# Mutations in a minibinder against a Campylobacter phage repressor

The target was a putative phage repressor protein from Campylobacter.

Target sequence, possibly a single domain of the protein: MPKIDVILDRIYKKLDIKGDADFCKRYDIKPNTLSNWKARNSIPYDKIFEIMKAEKLSLDYIFLGKDISDTQIVKQKGYYITALSHSASAGTSSMVDDVEVYETDKKIFIPETFFRTQMDEKRLRMIQVVGDSMLPKLHSGDWVVLDINDKFLGDGLYVINYNNILMVKMLQFKPSGNIFIKSLNAEYDSYEVESDSQEIFYIVGRVIKTIT

Starting binder sequence: DEYLKRLRLATYMGFLAVEDEREKHGKPSRRTVRRIFRRAFKLLNDGDEDAMQIAFRVYLQRQ

Predicted structure:
Amino acid sequence: MPKIDVILDRIYKKLDIKGDADFCKRYDIKPNTLSNWKARNSIPYDKIFEIMKAEKLSLDYIFLGKDISDTQIVKQKGYYITALSHSASAGTSSMVDDVEVYETDKKIFIPETFFRTQMDEKRLRMIQVVGDSMLPKLHSGDWVVLDINDKFLGDGLYVINYNNILMVKMLQFKPSGNIFIKSLNAEYDSYEVESDSQEIFYIVGRVIKTIT
Amino acid sequence: DEYLKRLRLATYMGFLAVEDEREKHGKPSRRTVRRIFRRAFKLLNDGDEDAMQIAFRVYLQRQ
């Protein structure tokens, strides 16, 4: 967190404010109040936010020191990820690289440093875990982040569509050629999906991170 | 989009404020980290609780 002096200096430069006296006069702030903020290194967030909103100042510049014009910096700093619903009744059906998902209107921001590699924001989605079938690793209310791709990319955690419901499962390829769908909670049975089944099954994406 | 900008800023301000706390007073408790993130989201993102909880847990998992 930058010190109050740094925040004020950035405001003064952007608005061509000549100093503390000019600032206090312009925004009807008592000089003693400003002196107290500086002495305590106390950031008056509500007042600073009001000024920045009124003057249309960049929050990135004032708090982070970045002179940004830009979508490009946002993409380099993290990802805006759409949350999925488990069914079409609670979301909107859409296609991502020919994979059907059920999207909510909620977006979550996750910093890029949470991921080990650079991600493609267009393919990132999140879904909340419901139930206890993935205990002890995942609790109800936890989140998973997935990379949309309908290919089997090796044994691991996936989001799948099974009979029009999105769910988190462990997938394992067997030498027989079948894919086992497993719950991490041993109290739940594993099962196989056969190629001639009338059930709807497809991979939505591989889980790349969990948020517990 | 102003909502998306505030979401990003609230997340980063939470990260920065926790690191400042760590530098001044040592490793903060889980409760202290959550309080810092809740404060940041209240000020910058109108207190979106789901987004705050995710950002806070993302921070902790980077430890």
């Amino acid at each position: 967190m930058p010190k109050i002096d740094v925040i004020l200096d950035r405001i003064y430069k952007k608005l061509d404010i000549k100093g503390d006296a000019d600032f206090c006069k312009r925004y009807d702030i008592k000089p003693n109040t400003l002196s107290n903020w500086k002495a305590r290194n106390s950031i008056p967030y509500d007042k600073i936010f009001e000024i920045m909103k009124a003057e249309k100042l960049s929050l990135d510049y004032i708090f982070l020191g970045k002179d940004i014009s830009d979508t490009q910096i946002v993409k380099q700093k993290g990802y805006y990820i759409t949350a999925l619903s488990h069914s079409a009744s609670a979301g909107t059906s859409s296609m991502v690289d020919d994979v059907e998902v059920y999207e909510t209107d909620k977006k979550i921001f996750i910093p890029e440093t949470f991921f080990r590699t650079q991600m493609d924001e267009k393919r990132l989605r999140m879904i909340q875990v419901v139930g206890d079938s993935m205990l002890p690793k995942l609790h109800s209310g936890d989140w998973v982040v997935l990379d949309i791709n309908d290919k089997f990319l090796g044994d691991g955690l996936y989001v799948i569509n099974y009979n029009n419901i999105l769910m988190v499962k462990m997938l394992q390829f067997k030498p027989s050629g079948n894919i086992f769908i497993k719950s991490l909670n041993a109290e739940y049975d594993s099962y196989e999906v056969e190629s001639d089944s009338q059930e709807i099954f497809y991979i939505v994406g591989r889980v790349i991170k969990t948020i517990t | 989009d102003e909502y998306l900008k505030r979401l990003r800023l609230a997340t980063y301000m939470g990260f920065l404020a926790v690191e400042d706390e760590r530098e001044k007073h040592g490793k903060p408790s889980r409760r202290t980290v959550r309080r810092i993130f809740r404060r940041a989201f209240k000020l910058l993102n109108d207190g979106d609780e789901d987004a705050m909880q995710i950002a806070f847990r993302v921070y902790l998992q980077r430890q």

All structures and effects described here were predicted by computer and assessed at the binding interface, not measured.

## Design 1: R57L

R57L, in helix 3 of the binder, was predicted to be tolerated. Arginine had rested against target I211, and leucine kept that contact while also reaching target T212. The positive charge therefore seemed dispensable here. With no overall gain, the starting sequence remained the working design.

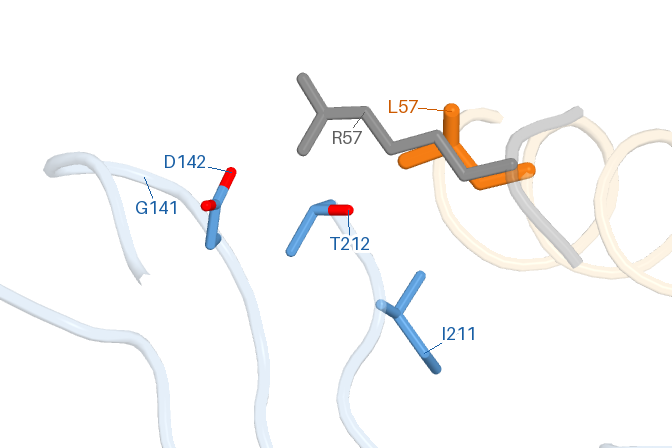
R57L beside target G141, D142, I211 and T212, with the old side chain in gray, the new one in orange and target residues in blue. Throughout, dashed lines are the polar contacts of just the one model drawn; only those that persist from model to model count as bonds in the text.

## Design 2: L16Q

L16Q, in helix 1, left predicted binding essentially unchanged and was not kept. Leucine had touched target M1, and their backbones had shared a hydrogen bond. The polar glutamine found no lasting partner, and binder D20 also left M1. New contacts elsewhere, including a salt bridge from binder D48 to target K106, may have compensated.

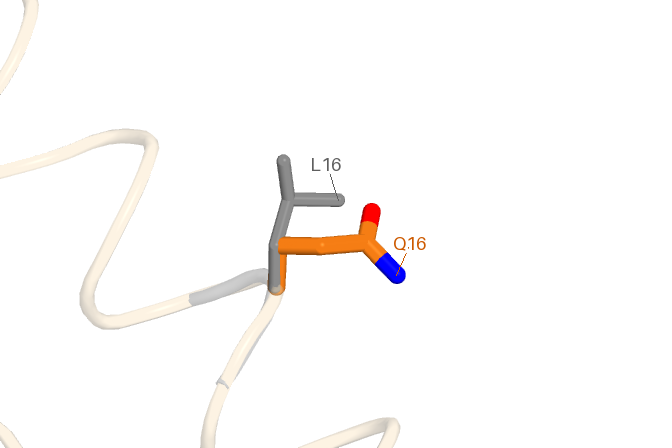
L16Q, with the old binder superimposed on the new pose and no target residue near enough to draw.

## Design 3: R8S

The helix 1 mutation R8S was predicted to be neutral. Arginine had formed a salt bridge with target D60 and lain against V74, Y80 and F109. Serine lost the bridge but still met both aromatic residues, touched target Q76 and hydrogen-bonded to Y80. Binder R57 also paired with target D142, so gains plausibly balanced losses. R8 was retained.

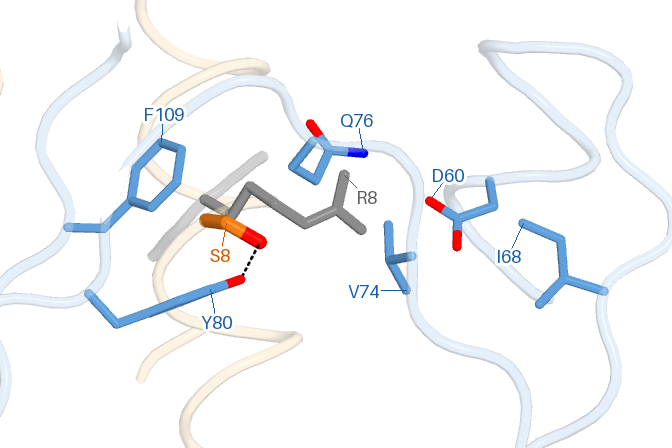
R8S among target D60, I68, V74, Q76, Y80 and F109.

## Design 4: L4E+K5E

L4E+K5E, near the start of helix 1, gave a better predicted binder. Like the leucine before it, E4 lay against target Y80 and hydrogen-bonded to it through the binder backbone, but it turned a simple contact with target K107 into a salt bridge. Position 5 only grazed Y80, before and after.

The new charge pair was a plausible source of the gain, although the two mutations were not separated. Both entered the working design.

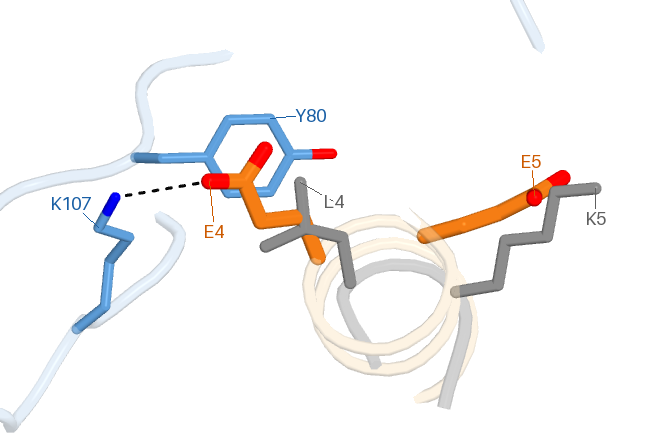
L4E+K5E with target Y80 and K107.

## Design 5: V58Y

V58Y, in helix 3, was predicted to destabilize the complex severely and was discarded. Valine had fitted against target F114 and I211, whereas tyrosine met P111 and F114 and left I211. Nearby, binder T11, I54 and Q61 lost their respective contacts with target P111, I110 and F114. The ring was probably too bulky for this hydrophobic site and displaced its neighbors.

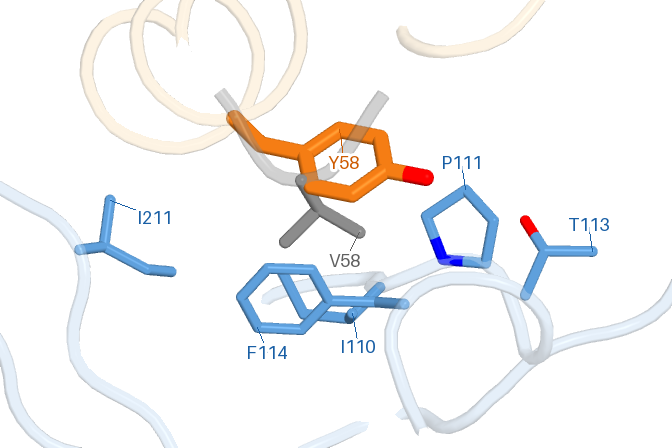
V58Y among target I110, P111, T113, F114 and I211.

## Design 6: R8L+A51S

R8L+A51S produced a poorer predicted binder, and neither mutation was kept. In the working design, R8 lay along target Y80 and F109; leucine kept F109 but exchanged Y80 for V74. Position 51, in helix 3, stayed at the fringe of the interface near target I108. Losing Y80, which the tolerated serine at position 8 had preserved, may have mattered, but A51S could also have contributed.

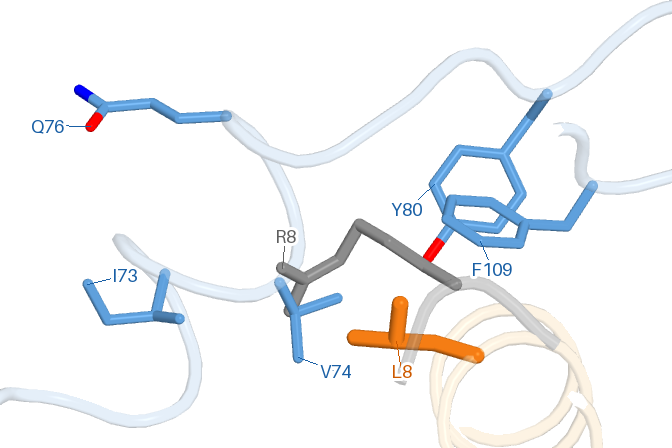
R8L with target I73, V74, Q76, Y80 and F109.

## Design 7: Q61Y+R62Q

At the binder's C-terminal end, Q61Y+R62Q was predicted to be damaging. Q61, in helix 3, had hydrogen-bonded to the backbone of target T210 and T212. Tyrosine preserved a contact with target F114 but bonded to K209 instead, and binder V58 lost target I211.

Loop position 62 kept its hydrogen bond to target T113, making Q61Y the likelier, though unproven, cause. The pair was dropped.

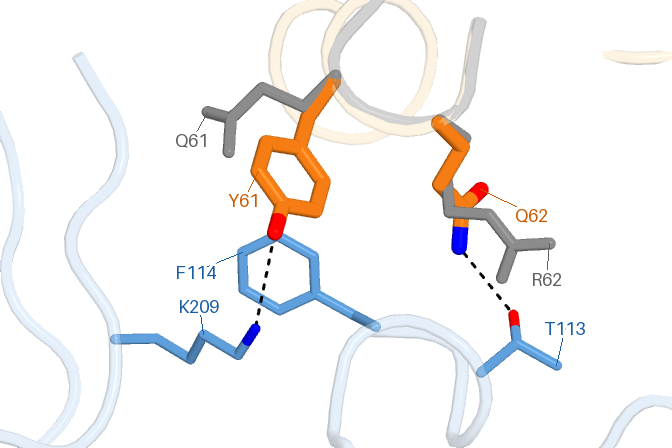
Q61Y+R62Q near target T113, F114 and K209, with the old binder overlaid on the new pose.

## Design 8: E4L+L43Y

E4L+L43Y made little difference to predicted binding. Restoring leucine at position 4 replaced the salt bridge to target K107 with a nonpolar contact. In helix 2, L43 had touched target Y45 and F49, while the larger tyrosine met D46, F49 and E50. The mutations could each have been neutral or could have offset one another. The working design stayed as it was.

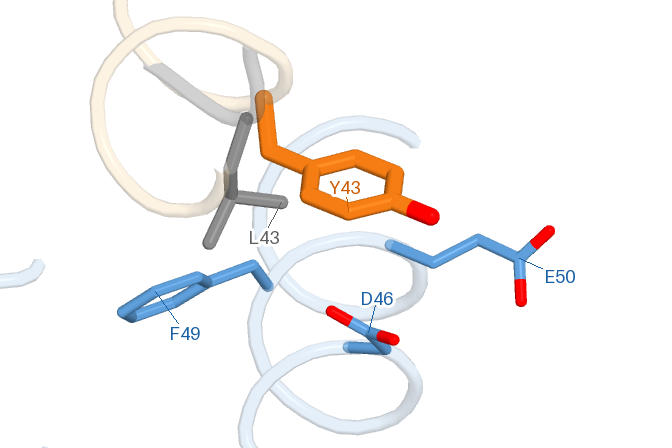
L43Y near target D46, F49 and E50, with the old binder superimposed on the new pose.

## Design 9: L43E

L43E was predicted to be tolerated but was not adopted. Glutamate stayed against target Y45, left F49 and reached M1, while binder R6 came into contact with F49. Since a charged side chain could replace a hydrophobic one at no evident cost, this helix 2 position appeared permissive.

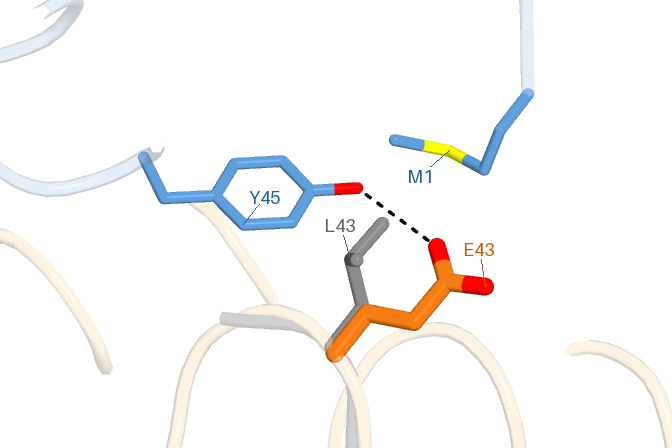
L43E beside target M1 and Y45, with the old binder overlaid on the new pose.

## Design 10: Q61S

Q61S was predicted to destabilize the complex, so glutamine stayed. Serine still touched target F114 and bonded to the backbone of T212, but the bond to T210 disappeared. Binder D50 and I54 also lost contact with target W143 and I110, respectively. Glutamine's length and amide group probably let it span backbone sites that neither serine nor tyrosine could join.

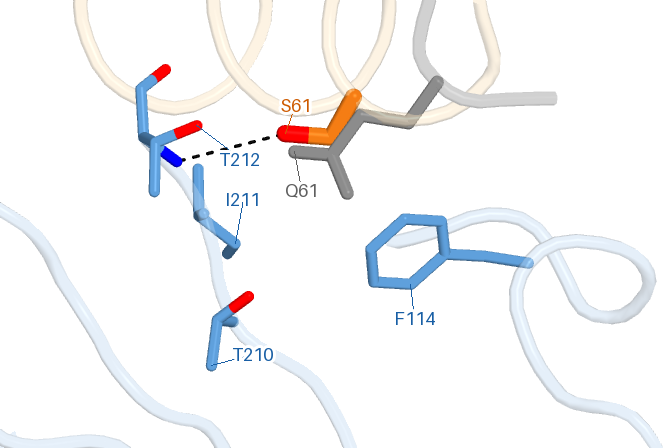
Q61S with target F114, T210, I211 and T212.

## Design 11: Y12R+L43E

Y12R+L43E yielded neither a better nor a poorer predicted binder and was set aside. In helix 1, Y12 had hydrogen-bonded to the backbone of target Q76 and K77 and leaned on Q76 and F109. Arginine replaced these interactions with a salt bridge to target D60, while binder E43 kept target Y45 but not F49. Because L43E alone had been neutral, the exchange at position 12 seemed roughly even.

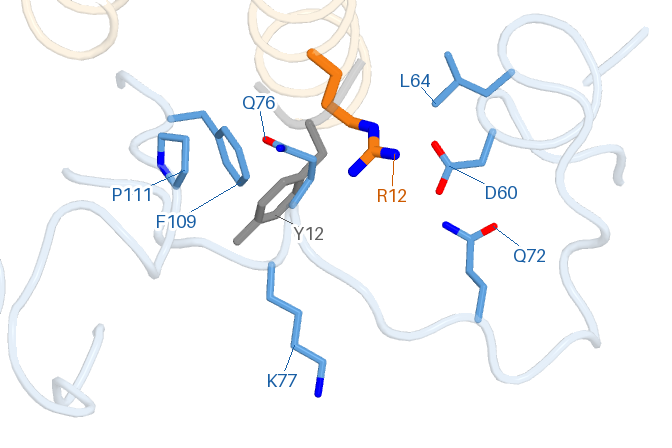
Y12R among target D60, L64, Q72, Q76, K77, F109 and P111.

## Design 12: E4T

E4T gave a poorer predicted binder and was rejected. Threonine maintained the interactions with target Y80 but no longer engaged K107. Glutamate had reached that lysine through charge and leucine through nonpolar contact, so threonine may simply have been too short. Its weaker tendency to form helices could have added to the cost.

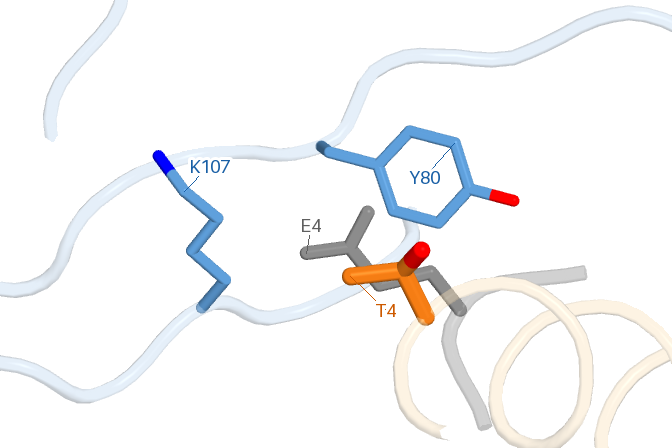
E4T beside target Y80 and K107.

## Design 13: Y12R+V58M

The combination Y12R+V58M was predicted to be damaging and was not kept. R12 again paired with target D60, but now also approached the positively charged K66. M58 retained valine's contacts with target F114 and I211 and added I110, while binder I54 lost I110 and binder T11 lost target P111.

Those losses echoed V58Y and suggested crowding at position 58, although repulsion at position 12 could have shared the blame.

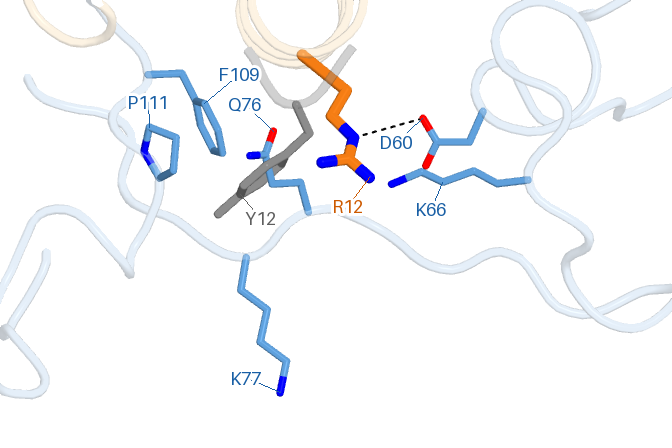
Y12R with target D60, K66, Q76, K77, F109 and P111.

## Design 14: I54V

I54V, in helix 3, was predicted to be advantageous and joined the working design. Valine, one carbon smaller, occupied the same hydrophobic patch as isoleucine, formed by target strand residues I108, I110, M126 and W143. Elsewhere, binder L7 gained a contact with target K107, but poorer designs had gained it too. The contacts did not explain the improvement.

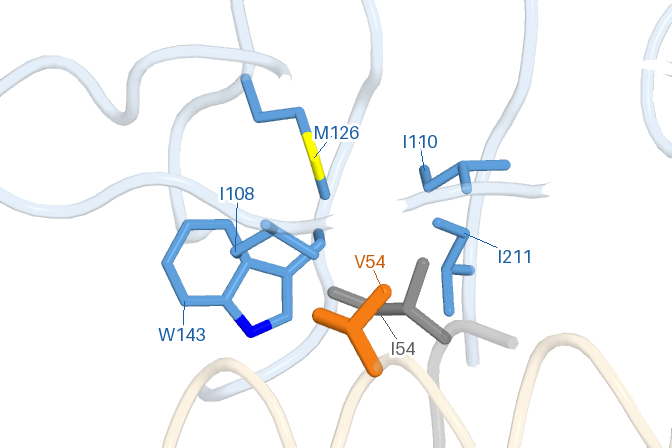
I54V among target I108, I110, M126, W143 and I211.

## Design 15: Y12Q

Y12Q was predicted to stabilize the complex and was carried forward. In the working design containing V54, tyrosine had rested on target Q76, F109 and P111 without its earlier hydrogen bonds. Glutamine gave up F109 and P111 but stayed against Q76 and bonded to its backbone, while binder R8 gained contact with target K75. A flexible, neutral amide may have suited this target loop better than an aromatic ring or a charged arginine.

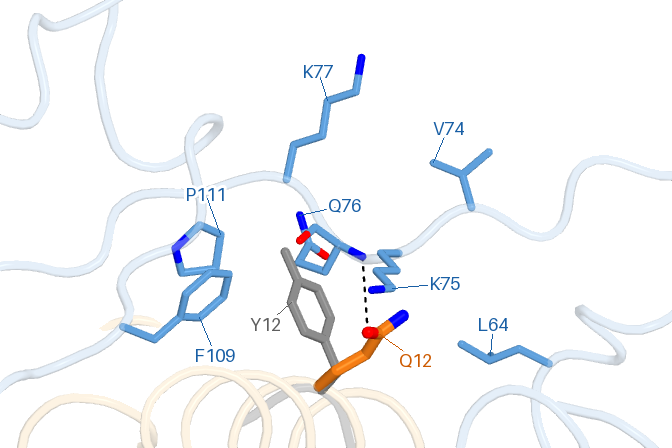
Y12Q with target L64, V74, K75, Q76, K77, F109 and P111.

## Design 16: R8Y+A51E

R8Y+A51E resulted in a poorer predicted binder, leaving the working design unchanged. Tyrosine kept arginine's contacts with target K75, Y80 and F109 but lacked the salt bridge to D60 seen in the working design. It bonded to the backbone of target Q76, while binder Q12 lost its own bond there. E51 only brushed target K106, K107 and I108. The lost polar interactions may have been responsible, though an effect of A51E could not be excluded.

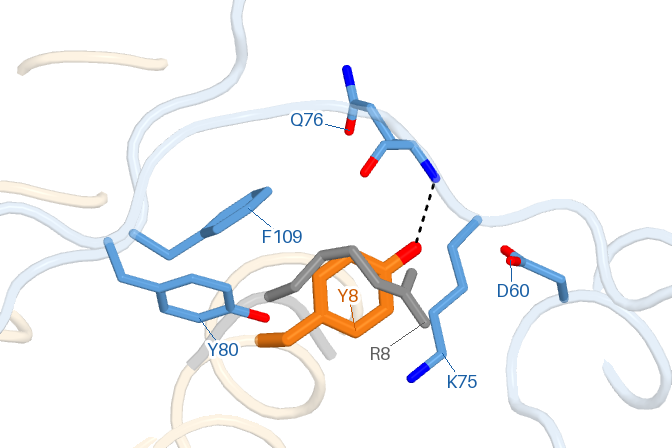
R8Y among target D60, K75, Q76, Y80 and F109.

## Design 17: R8P+R30Q

R8P+R30Q was predicted to be highly damaging and was discarded. Proline still touched target Y80 and F109 but lost D60 and K75. Binder Y3 also let go of target K107, and binder E4 lost its salt bridge to that lysine. In helix 2, R30 had only skimmed target T212, and glutamine made no persistent contact.

Proline lacks the backbone amide hydrogen that a helix needs, so distortion of helix 1 was a likely explanation, although R8P was not tested alone.

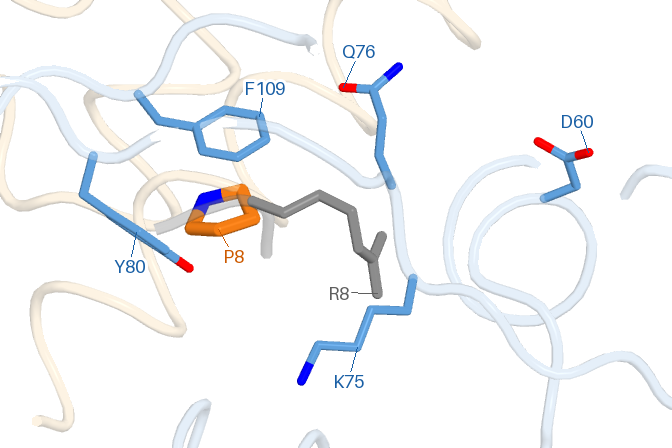
R8P with target D60, K75, Q76, Y80 and F109.

## The final design: L4E+K5E+Y12Q+I54V

Design 15, carrying L4E+K5E+Y12Q+I54V, was the best of the series and a far better predicted binder than the start.

Final binder sequence: DEYEERLRLATQMGFLAVEDEREKHGKPSRRTVRRIFRRAFKLLNDGDEDAMQVAFRVYLQRQ

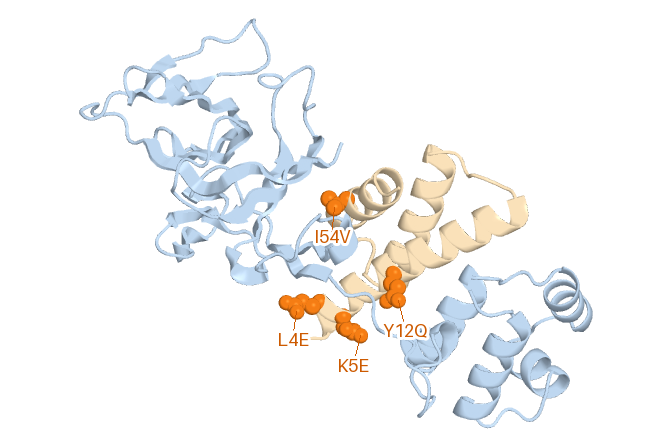
The whole final complex, with the target in pale blue, the binder in pale orange and the side chains changed by L4E+K5E+Y12Q+I54V as orange spheres.

## What the predictions favored

Binder helices 1 and 3 carried most of the modelled interface. In helix 3, the predictions favored compact hydrophobic side chains: valine at 54 against target I108, I110, M126 and W143, and valine at 58 against target F114 and I211. Position 61 did best with glutamine, which bonded to the target's C-terminal backbone.

In helix 1, they favored glutamates at 4 and 5, which in the final model paired with target K107 and K75, and glutamine at 12 beside the backbone of target Q76. Arginine at 8 linked target D60 with Y80 and F109, although serine had served equally well in the starting sequence. Binder positions 16, 43 and 57 accepted the replacements tried.

The changes to avoid were a bulky side chain at 58, serine at 61, threonine at 4 and probably proline within helix 1. Leucine or tyrosine at 8 and tyrosine at 61 were also disfavored, though each was seen only alongside a second mutation.